Mutations in an antibody Fv against ribosomal protein bL21

The target was large ribosomal subunit protein bL21 from an unclassified member of the Spirochaetota.

Target sequence: MMYSIVEINNKQYMAEIGKPIRVDHLNAEPNTEILIDRVLLYRTDNEIKIGTPYIEGLKLKGKVLGVEKGKKIRVFKYKRRKDYRKTIGSRPLYSVIQIEPLQGGK

Starting Fv, with heavy (HC) and light (LC) chains each numbered sequentially: VH: EVQLQQSGAELVKPGSSVKISCKTSGDFFIFATINWVKQSHGKSLEWIGNIQAYNGETRYNQKFKGKATLTVDKSSSTAYIQLNSLTSEDSAVYYCARRILVIGGDRNRLEDYWGQGTTLTVSS VL: DIVMTQSPASLSASVGDTVTITCRASEFISDFVTWYQQKQGGSPQLLVYAASIRADAVPSRFSGSGSGTQFSLKINRLQPEDFGTYYCQHGYKVPWAFGGGTKLEIK

The two are predicted to dock like this:
Amino acid sequence: MMYSIVEINNKQYMAEIGKPIRVDHLNAEPNTEILIDRVLLYRTDNEIKIGTPYIEGLKLKGKVLGVEKGKKIRVFKYKRRKDYRKTIGSRPLYSVIQIEPLQGGK
Amino acid sequence: EVQLQQSGAELVKPGSSVKISCKTSGDFFIFATINWVKQSHGKSLEWIGNIQAYNGETRYNQKFKGKATLTVDKSSSTAYIQLNSLTSEDSAVYYCARRILVIGGDRNRLEDYWGQGTTLTVSS
Amino acid sequence: DIVMTQSPASLSASVGDTVTITCRASEFISDFVTWYQQKQGGSPQLLVYAASIRADAVPSRFSGSGSGTQFSLKINRLQPEDFGTYYCQHGYKVPWAFGGGTKLEIK
């Protein structure tokens, strides 16, 4: 199994190579080519590269597959009324990306 | 750094065909998606289509189906647009373009690369 | 197909002025609007993407705003190098489309 641990917008994600992962919204349209600059760990069948904290010189290529809305999140009002049963809904946006295996394009 | 170098200007007769090249320097061509854009004199930009370098898959603006054919040559890191059955309406500047979102650090940044443009003149 | 309607088509302004260019999409495109500057003889140059995010090295006097179907590019305190043609573009889905352009000329 090939996977990496990457940092995207100050969050860490475990990304199995070739499988979609869901990350916080990237403000990027579908089919956008992406380059991931901060790789903490990269595992192949035969080796593991571990960064301190990032693997120097290693960048991963990928692609934005689409945008998804997440589960509705309740937001409490600061100024209250008597009736707490009302909630204000918000749905966070996520980007679905896919990281490709390393290529010989160093 | 990524650079897109296009072939030179073309002056051609109606009814002929032309092939414009877009050579990409820099790393990772096989992940590239190359977009092609037409700009007629005094008019706006029109998206013709794009091609994915690694598998040759294309998407076309319906307006340009039958007019334009997009191809790539991975060994030379070059994308091509072929324009057939040329008329004066095909006279324009043609651009190739590539867009990359760099993710990491404290911010993302979009890197947007355009070729210098290729002027095609179809004269009677 | 999604149509981008850009206005004004041309605009005369003086150095130091503030101008606003608008772009309307024919249907919802979220914030997937890109703004370009094109100087005579040159290729389009990225100014703003995702409606409001300035590209690297773009001066802070450029700002984009909007979402859904209504978008604008504002240029504060125009400089001599800002004259040229501006385009909005959506990449929400295929086909991509550009606005008709706004030629910004020195008064």
């Amino acid at each position: 199994m090939m996977y990496s641990i990457v940092e995207i917008n100050n969050k860490q994600y475990m990304a199995e190579i070739g499988k979609p992962i869901r990350v916080d919204h990237l403000n990027a349209e579908p089919n956008t080519e992406i380059l991931i600059d901060r790789v903490l760990l990269y595992r192949t069948d035969n080796e593991i590269k571990i960064g301190t904290p990032y693997i120097e010189g290693l960048k991963l290529k990928g692609k934005v597959l689409g945008v998804e809305k997440g589960k509705k999140i309740r937001v409490f009002k600061y100024k209250r009324r008597k009736d707490y049963r009302k909630t204000i809904g918000s749905r966070p946006l996520y980007s679905v990306i896919q990281i490709e295996p390393l290529q010989g394009g160093k | 750094e990524v650079q897109l170098q296009q072939s030179g200007a073309e002056l051609v007769k109606p009814g002929s065909s032309v092939k414009i090249s877009c050579k990409t320097s820099g790393d990772f061509f096989i992940f590239a998606t190359i977009n092609w854009v037409k700009q007629s004199h005094g008019k706006s930009l029109e998206w013709i289509g794009n091609i994915q370098a690694y598998n040759g898959e294309t998407r076309y603006n319906q307006k340009f189906k039958g007019k334009a054919t997009l191809t790539v040559d991975k060994s030379s890191s070059t994308a091509y647009i072929q324009l057939n059955s040329l008329t004066s309406e095909d006279s324009a500047v043609y651009y190739c373009a590539r867009r990359i979102l760099v993710i990491g650090g404290d911010r993302n940044r979009l890197e947007d690369y355009w070729g210098q443009g290729t002027t095609l003149t179809v004269s009677s | 197909d999604i149509v981008m309607t850009q206005s004004p088509a041309s605009l005369s302004a003086s150095v130091g002025d503030t101008v606003t260019i608008t772009c309307r999409a024919s249907e919802f495109i979220s914030d997937f609007v890109t703004w370009y500057q094109q100087k005579q003889g040159g290729s389009p140059q990225l100014l703003v993407y995702a409606a409001s995010i300035r590209a690297d090295a773009v001066p802070s006097r450029f700002s984009g705003s909007g979402s859904g179907t209504q978008f604008s590019l504002k240029i504060n305190r125009l400089q001599p190098e800002d004259f040229g043609t501006y385009y909005c573009q959506h990449g929400y889905k295929v086909p991509w489309a550009f606005g008709g352009g706004t030629k910004l000329e020195i008064k």

All structures and effects on binding were computed with a model rather than measured.

1. LC S30Y replaced a CDR-L1 serine that had no stable contact with the target. Predicted affinity rose, and the variant became the running best. The tyrosine packed against target Val67, Lys69 and Leu93, probably because its ring could reach a largely nonpolar patch that serine could not.

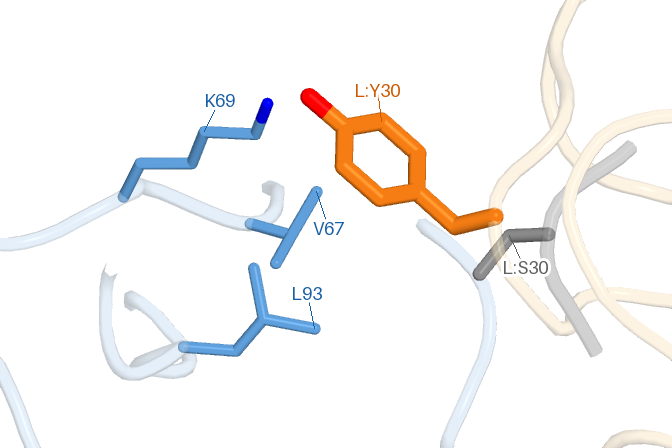
LC S30Y with target Val67, Lys69 and Leu93, the old side chain in gray, the new one in orange and target residues in blue. The close-ups each come from a single predicted structure, whose polar contacts are dashed; some don't hold up in repeat predictions, and the text doesn't count them.

2. HC R99K + HC V102R altered CDR-H3, where Arg99 formed a salt bridge with target Glu29 and Val102 grazed target Leu35 and Asp37. The calculation favored the pair, and both were kept. HC Lys99 preserved the salt bridge, while HC Arg102 lay against target Leu35 despite the like charge of target Lys59 nearby. Fuller packing may have helped, although neither mutation was tested alone.

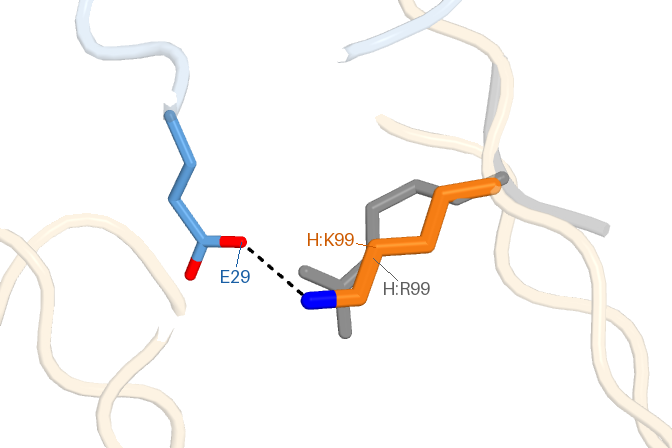
HC R99K with target Glu29.

3. HC F31L + HC I100W + HC L101I + LC Y30W changed four packing residues. Their respective target partners were Lys61 and Glu100; Glu33; Leu26 and Ile34; and Lys69 and Leu93. The variant was inferior by the score and was dropped. Both tryptophans added contacts, but HC Leu31 lost target Glu100, HC Ile101 shifted to target Ala28 and Thr32, and HC Arg98 lost its salt bridge to target Glu33. These losses may have outweighed the extra aromatic surface.

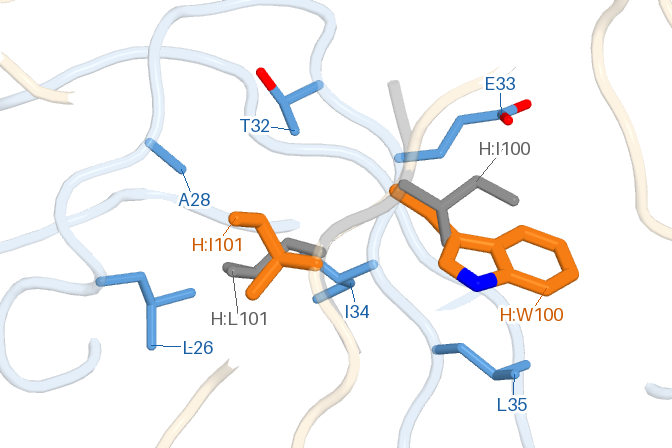
HC L101I + HC I100W with target Leu26, Ala28, Thr32, Glu33, Ile34 and Leu35.

4. HC L101V shortened the leucine that touched target Leu26 and Ile34 and made backbone hydrogen bonds with target Glu33 and Leu35. Predicted affinity fell, so leucine stayed. Valine kept the backbone pairing but, like isoleucine, settled against target Ala28 and Thr32. Side chains branched at the β-carbon seemed less able to reach the hydrophobic surface that leucine covered.

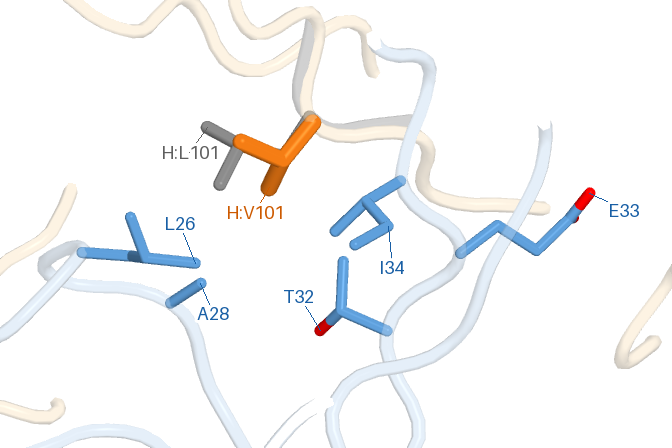
HC L101V with target Leu26, Ala28, Thr32, Glu33 and Ile34.

5. LC D31S + LC G91L replaced an aspartate hydrogen-bonded to target Asn27 and a CDR-L3 glycine that lightly touched target Glu29 and Pro30. The calculation strongly disfavored the variant, and the running best stood. LC Ser31 made no lasting contact, and LC Leu91 pressed against target Glu29. Crowding a carboxylate with a nonpolar group may have been costly, though this variant could not separate that effect from the lost hydrogen bond.

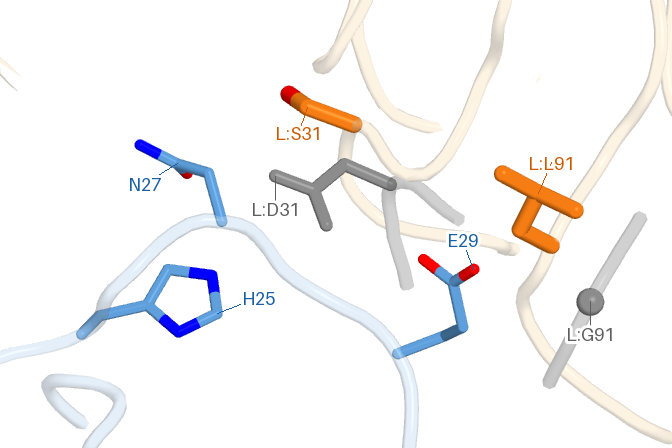
LC G91L + LC D31S with target His25, Asn27 and Glu29.

6. HC R102K + HC L110N exchanged the arginine resting on target Leu35 and a CDR-H3 leucine in marginal contact with target Thr32. Predicted affinity decreased, and neither mutation was retained. HC Lys102 still met target Leu35, and HC Asn110 gained a hydrogen bond to the backbone of target Asn27. The contacts did not explain the decline.

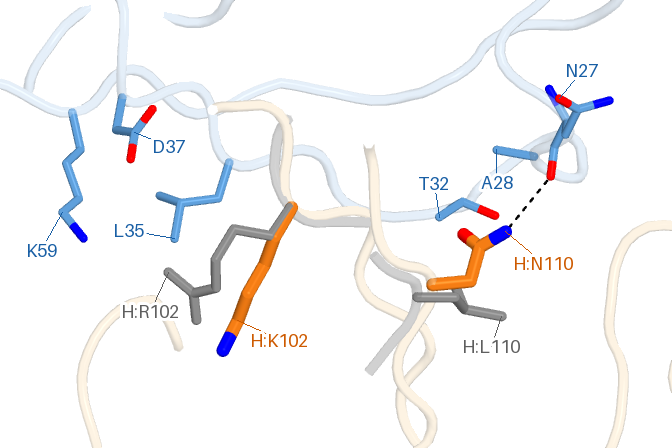
HC R102K + HC L110N with target Asn27, Ala28, Thr32, Leu35, Asp37 and Lys59.

7. HC I30L + LC D31N changed a CDR-H1 isoleucine that skimmed target Gln103 and the aspartate bonded to target Asn27. Superior by the score, this variant became the running best. HC Leu30 remained peripheral, and LC Asn31 kept the hydrogen bond. Nearby, LC Tyr30 regained contact with target Val67, and the LC Gly91 backbone bonded to target Glu29. Removing a negative charge may have let the light chain sit better, but the two mutations were not separated.

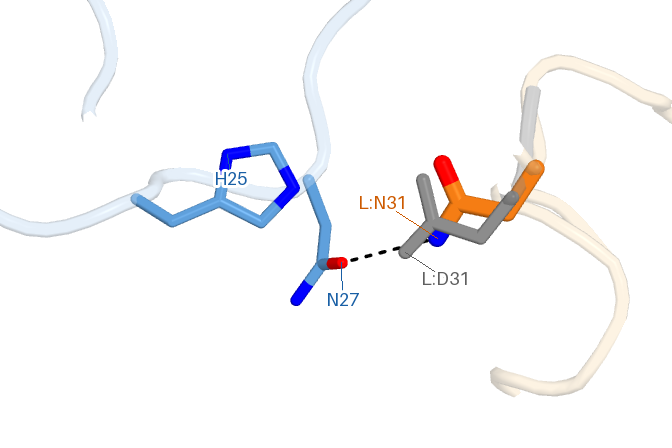
LC D31N with target His25 and Asn27.

8. LC N31G removed the side chain that hydrogen-bonded to target Asn27. Predicted affinity was essentially unchanged, and asparagine was retained. Glycine had no persistent contact, while LC Phe32 picked up target His25. The hydrogen bond thus appeared dispensable, which pointed to LC G91L as the likelier liability in variant 5.

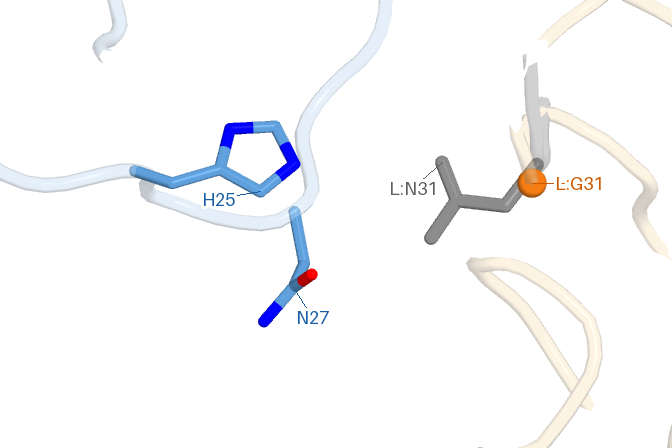
LC N31G with target His25 and Asn27.

9. HC F31W enlarged a CDR-H1 ring that lay against target Lys61. The calculation showed no clear preference, so phenylalanine stayed. Tryptophan additionally reached target Glu100 and Gln103, while the LC Gly91 backbone bond to target Glu29 disappeared. Covering more of these polar side chains apparently brought little net benefit.

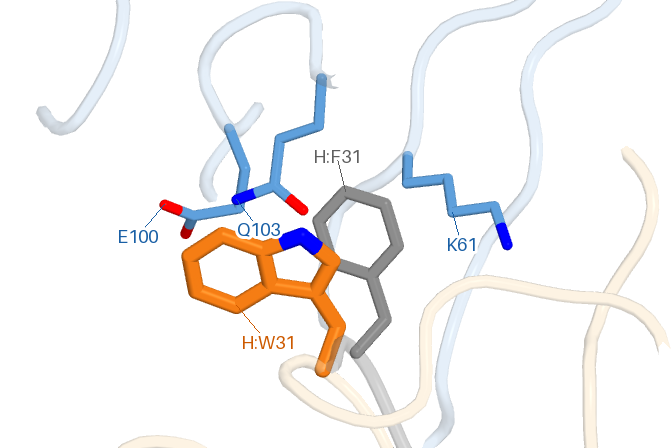
HC F31W with target Lys61, Glu100 and Gln103, the earlier binder superimposed on the new pose.

10. HC T33H + HC I100M + HC I103P + LC Y49N involved two heavy-chain loops and the light-chain framework. HC Thr33 and Ile100 contacted target Glu33, and LC Tyr49 brushed target Asn27. HC Ile103 nestled among target Ile8, Leu26, Ile34 and Ile36, pairing its backbone with target Leu35 and Asp37. Predicted affinity fell sharply, and the variant was discarded. Although hydrogen bonds appeared elsewhere, HC Pro103 lost that pairing and kept only target Ile8 and Ile34. Proline lacks the amide hydrogen used in strand pairing, making it the most plausible cause among the four mutations.

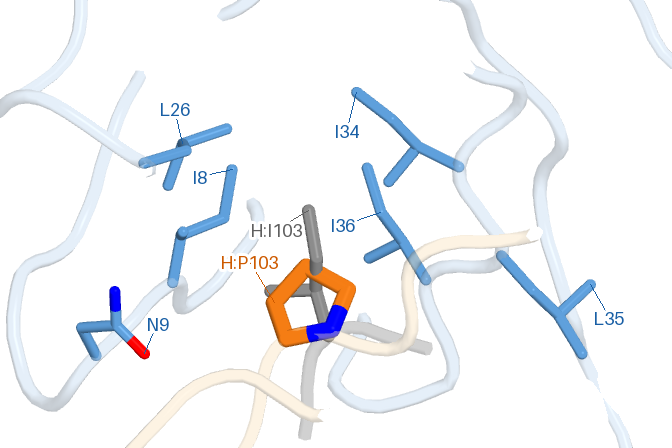
HC I103P with target Ile8, Asn9, Leu26, Ile34, Leu35 and Ile36.

11. HC T33G + HC Q52D + HC I100T + LC W96K replaced the threonine and isoleucine contacting target Glu33, along with a CDR-H2 glutamine and a CDR-L3 tryptophan that had no consistent target partners. Predicted affinity increased, and all four entered the running best. HC Asp52 formed salt bridges with target Lys61 and Lys63, despite lying near target Glu33, and LC Lys96 formed one with target Glu29. HC Gly33 and Thr100 made only faint contact, while HC Asn50 gained a hydrogen bond to target Glu33. The new charge pairs offered a likely explanation, although no mutation was isolated.

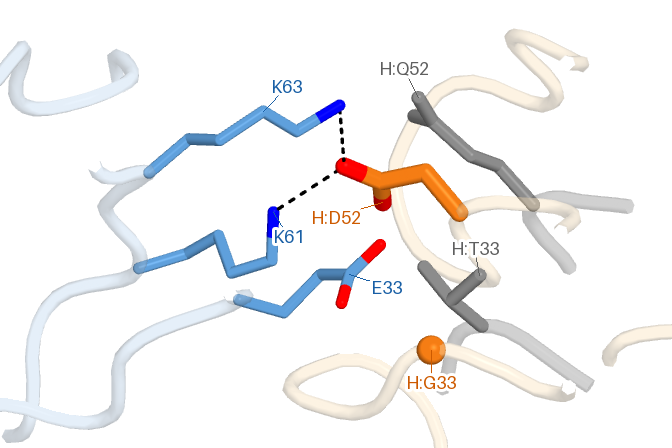
HC Q52D + HC T33G with target Glu33, Lys61 and Lys63.

12. HC Y54Q replaced a CDR-H2 tyrosine that touched target Lys61, Glu100 and Gln103 and hydrogen-bonded to the target backbone at Pro101 and Gln103. The variant was comparable by the score and was not adopted. Glutamine kept only the packing against target Lys61 and Gln103, while HC Leu30 gained a backbone hydrogen bond to target Lys61. The tyrosine's extra contacts were perhaps worth little, or their loss was offset.

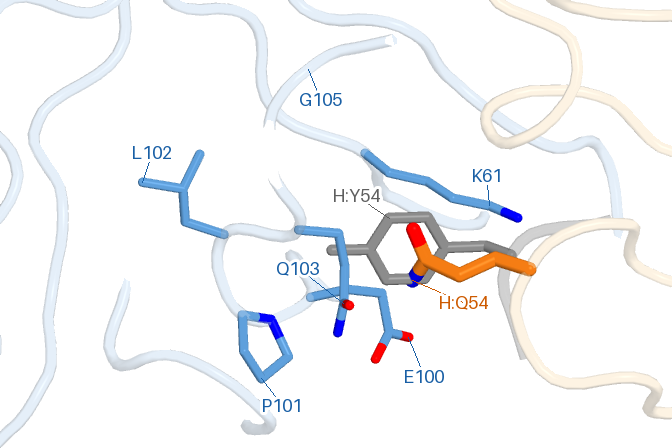
HC Y54Q with target Lys61, Glu100, Pro101, Leu102, Gln103 and Gly105.

13. HC D52Y + HC R102E + LC T34Y + LC A50N altered several polar contacts. HC Asp52 bridged target Lys61 and Lys63, and HC Arg102, besides covering target Leu35, now paired with target Asp37. LC Thr34 bonded to target Glu29, and LC Ala50 touched target Asn27. This combination was heavily disfavored by the calculation and was set aside. The new light-chain residues kept those partners, but HC Tyr52 lost both salt bridges, and HC Glu102 traded its contacts for a bridge to target Lys59. That bridge probably could not repay the losses, though added bulk beside target Glu29 may also have mattered.

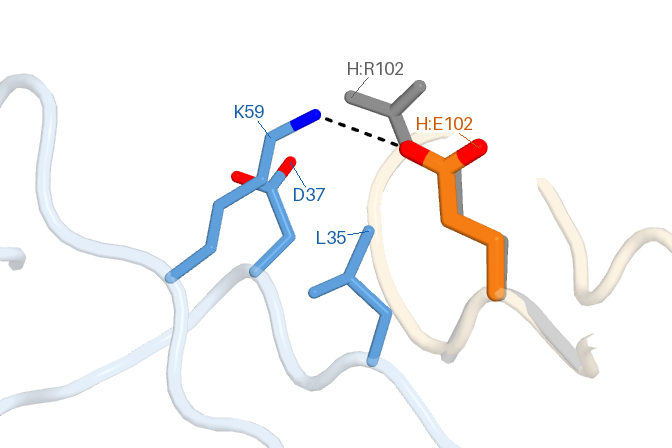
HC R102E with target Leu35, Asp37 and Lys59.

14. HC R102T changed only the arginine that covered target Leu35 and paired with target Asp37. Predicted affinity decreased, leaving the running best in place. Threonine scarcely reached either residue. Arginine's packing and salt bridge together seemed to be worth more than any relief from repulsion by target Lys59.

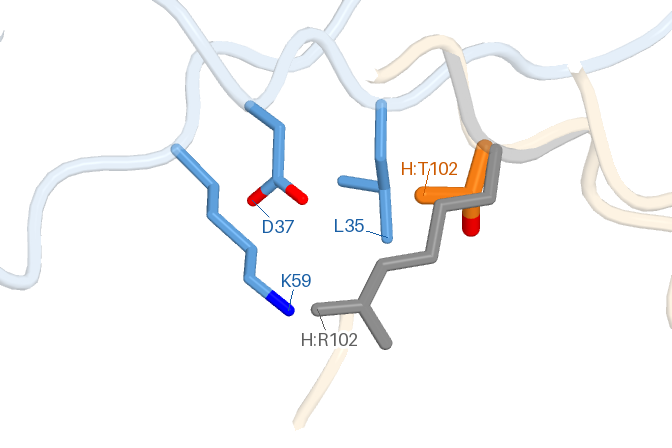
HC R102T with target Leu35, Asp37 and Lys59.

15. HC F28G + HC D52E + HC K99R + HC R102I removed a CDR-H1 ring lying on target Leu35 and Lys59 and exchanged the residues salt-bridged to target Lys61 and Lys63, Glu29, and Asp37, respectively. Predicted affinity held about level, and the running best was kept. HC Gly28 lost contact, HC Glu52 and Arg99 preserved their bridges, and HC Ile102 packed against target Leu35 without a charge pair. Conserved charges and continued cover of target Leu35 may have sufficed, although opposing effects could have cancelled.

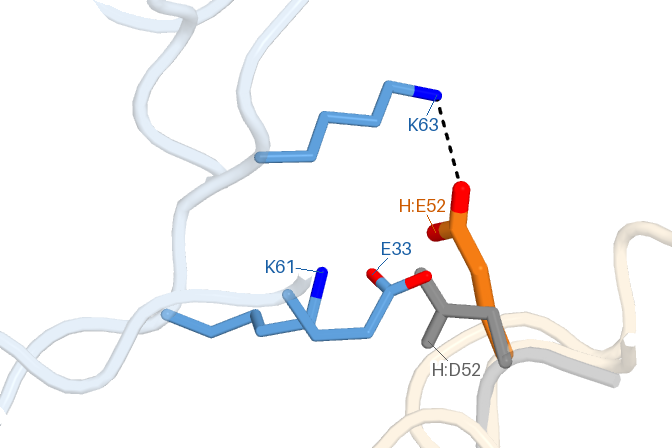
HC D52E with target Glu33, Lys61 and Lys63.

The overall best was variant 11, which was far superior to the starting Fv by the score and had a confidently predicted interface. It carried HC I30L + T33G + Q52D + R99K + I100T + V102R and LC S30Y + D31N + W96K.

Final sequence: VH: EVQLQQSGAELVKPGSSVKISCKTSGDFFLFAGINWVKQSHGKSLEWIGNIDAYNGETRYNQKFKGKATLTVDKSSSTAYIQLNSLTSEDSAVYYCARKTLRIGGDRNRLEDYWGQGTTLTVSS VL: DIVMTQSPASLSASVGDTVTITCRASEFIYNFVTWYQQKQGGSPQLLVYAASIRADAVPSRFSGSGSGTQFSLKINRLQPEDFGTYYCQHGYKVPKAFGGGTKLEIK

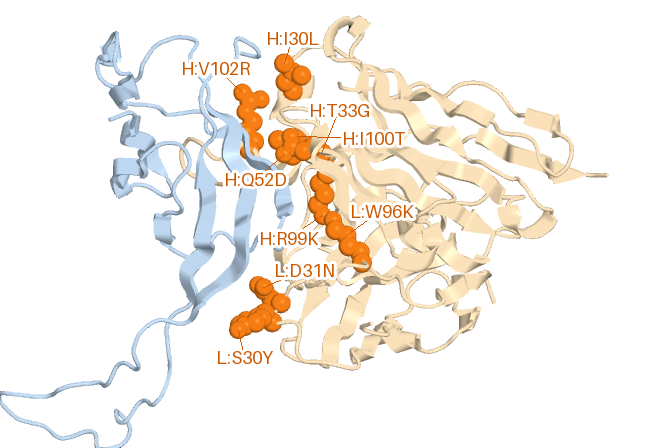
The final complex, with the target in pale blue, the binder in pale orange and side chains that differ from the start as orange spheres.

The predictions favored a CDR-H3 whose backbone paired with target Glu33, Leu35 and Asp37, with HC Leu101 and Ile103 covering the adjoining hydrophobic surface. At HC 102 they favored a side chain able to pack against target Leu35, arginine being the best supported. Around this core they favored complementary charges: an acid at HC 52 for target Lys61 and Lys63, and bases at HC 99 and LC 96 for target Glu29, although these were changed only in combinations. Tyrosine at LC 30, facing target Val67, Lys69 and Leu93, raised predicted affinity on its own.

The calculation was largely indifferent to a bigger ring at HC 31, glutamine at HC 54 and glycine at LC 31. It disfavored β-branching at HC 101 and a short polar residue at HC 102. On the less direct evidence of combined mutations, it also argued against proline at HC 103, bulk at LC 91, and giving up the charge pairs at HC 52 and HC 102 together.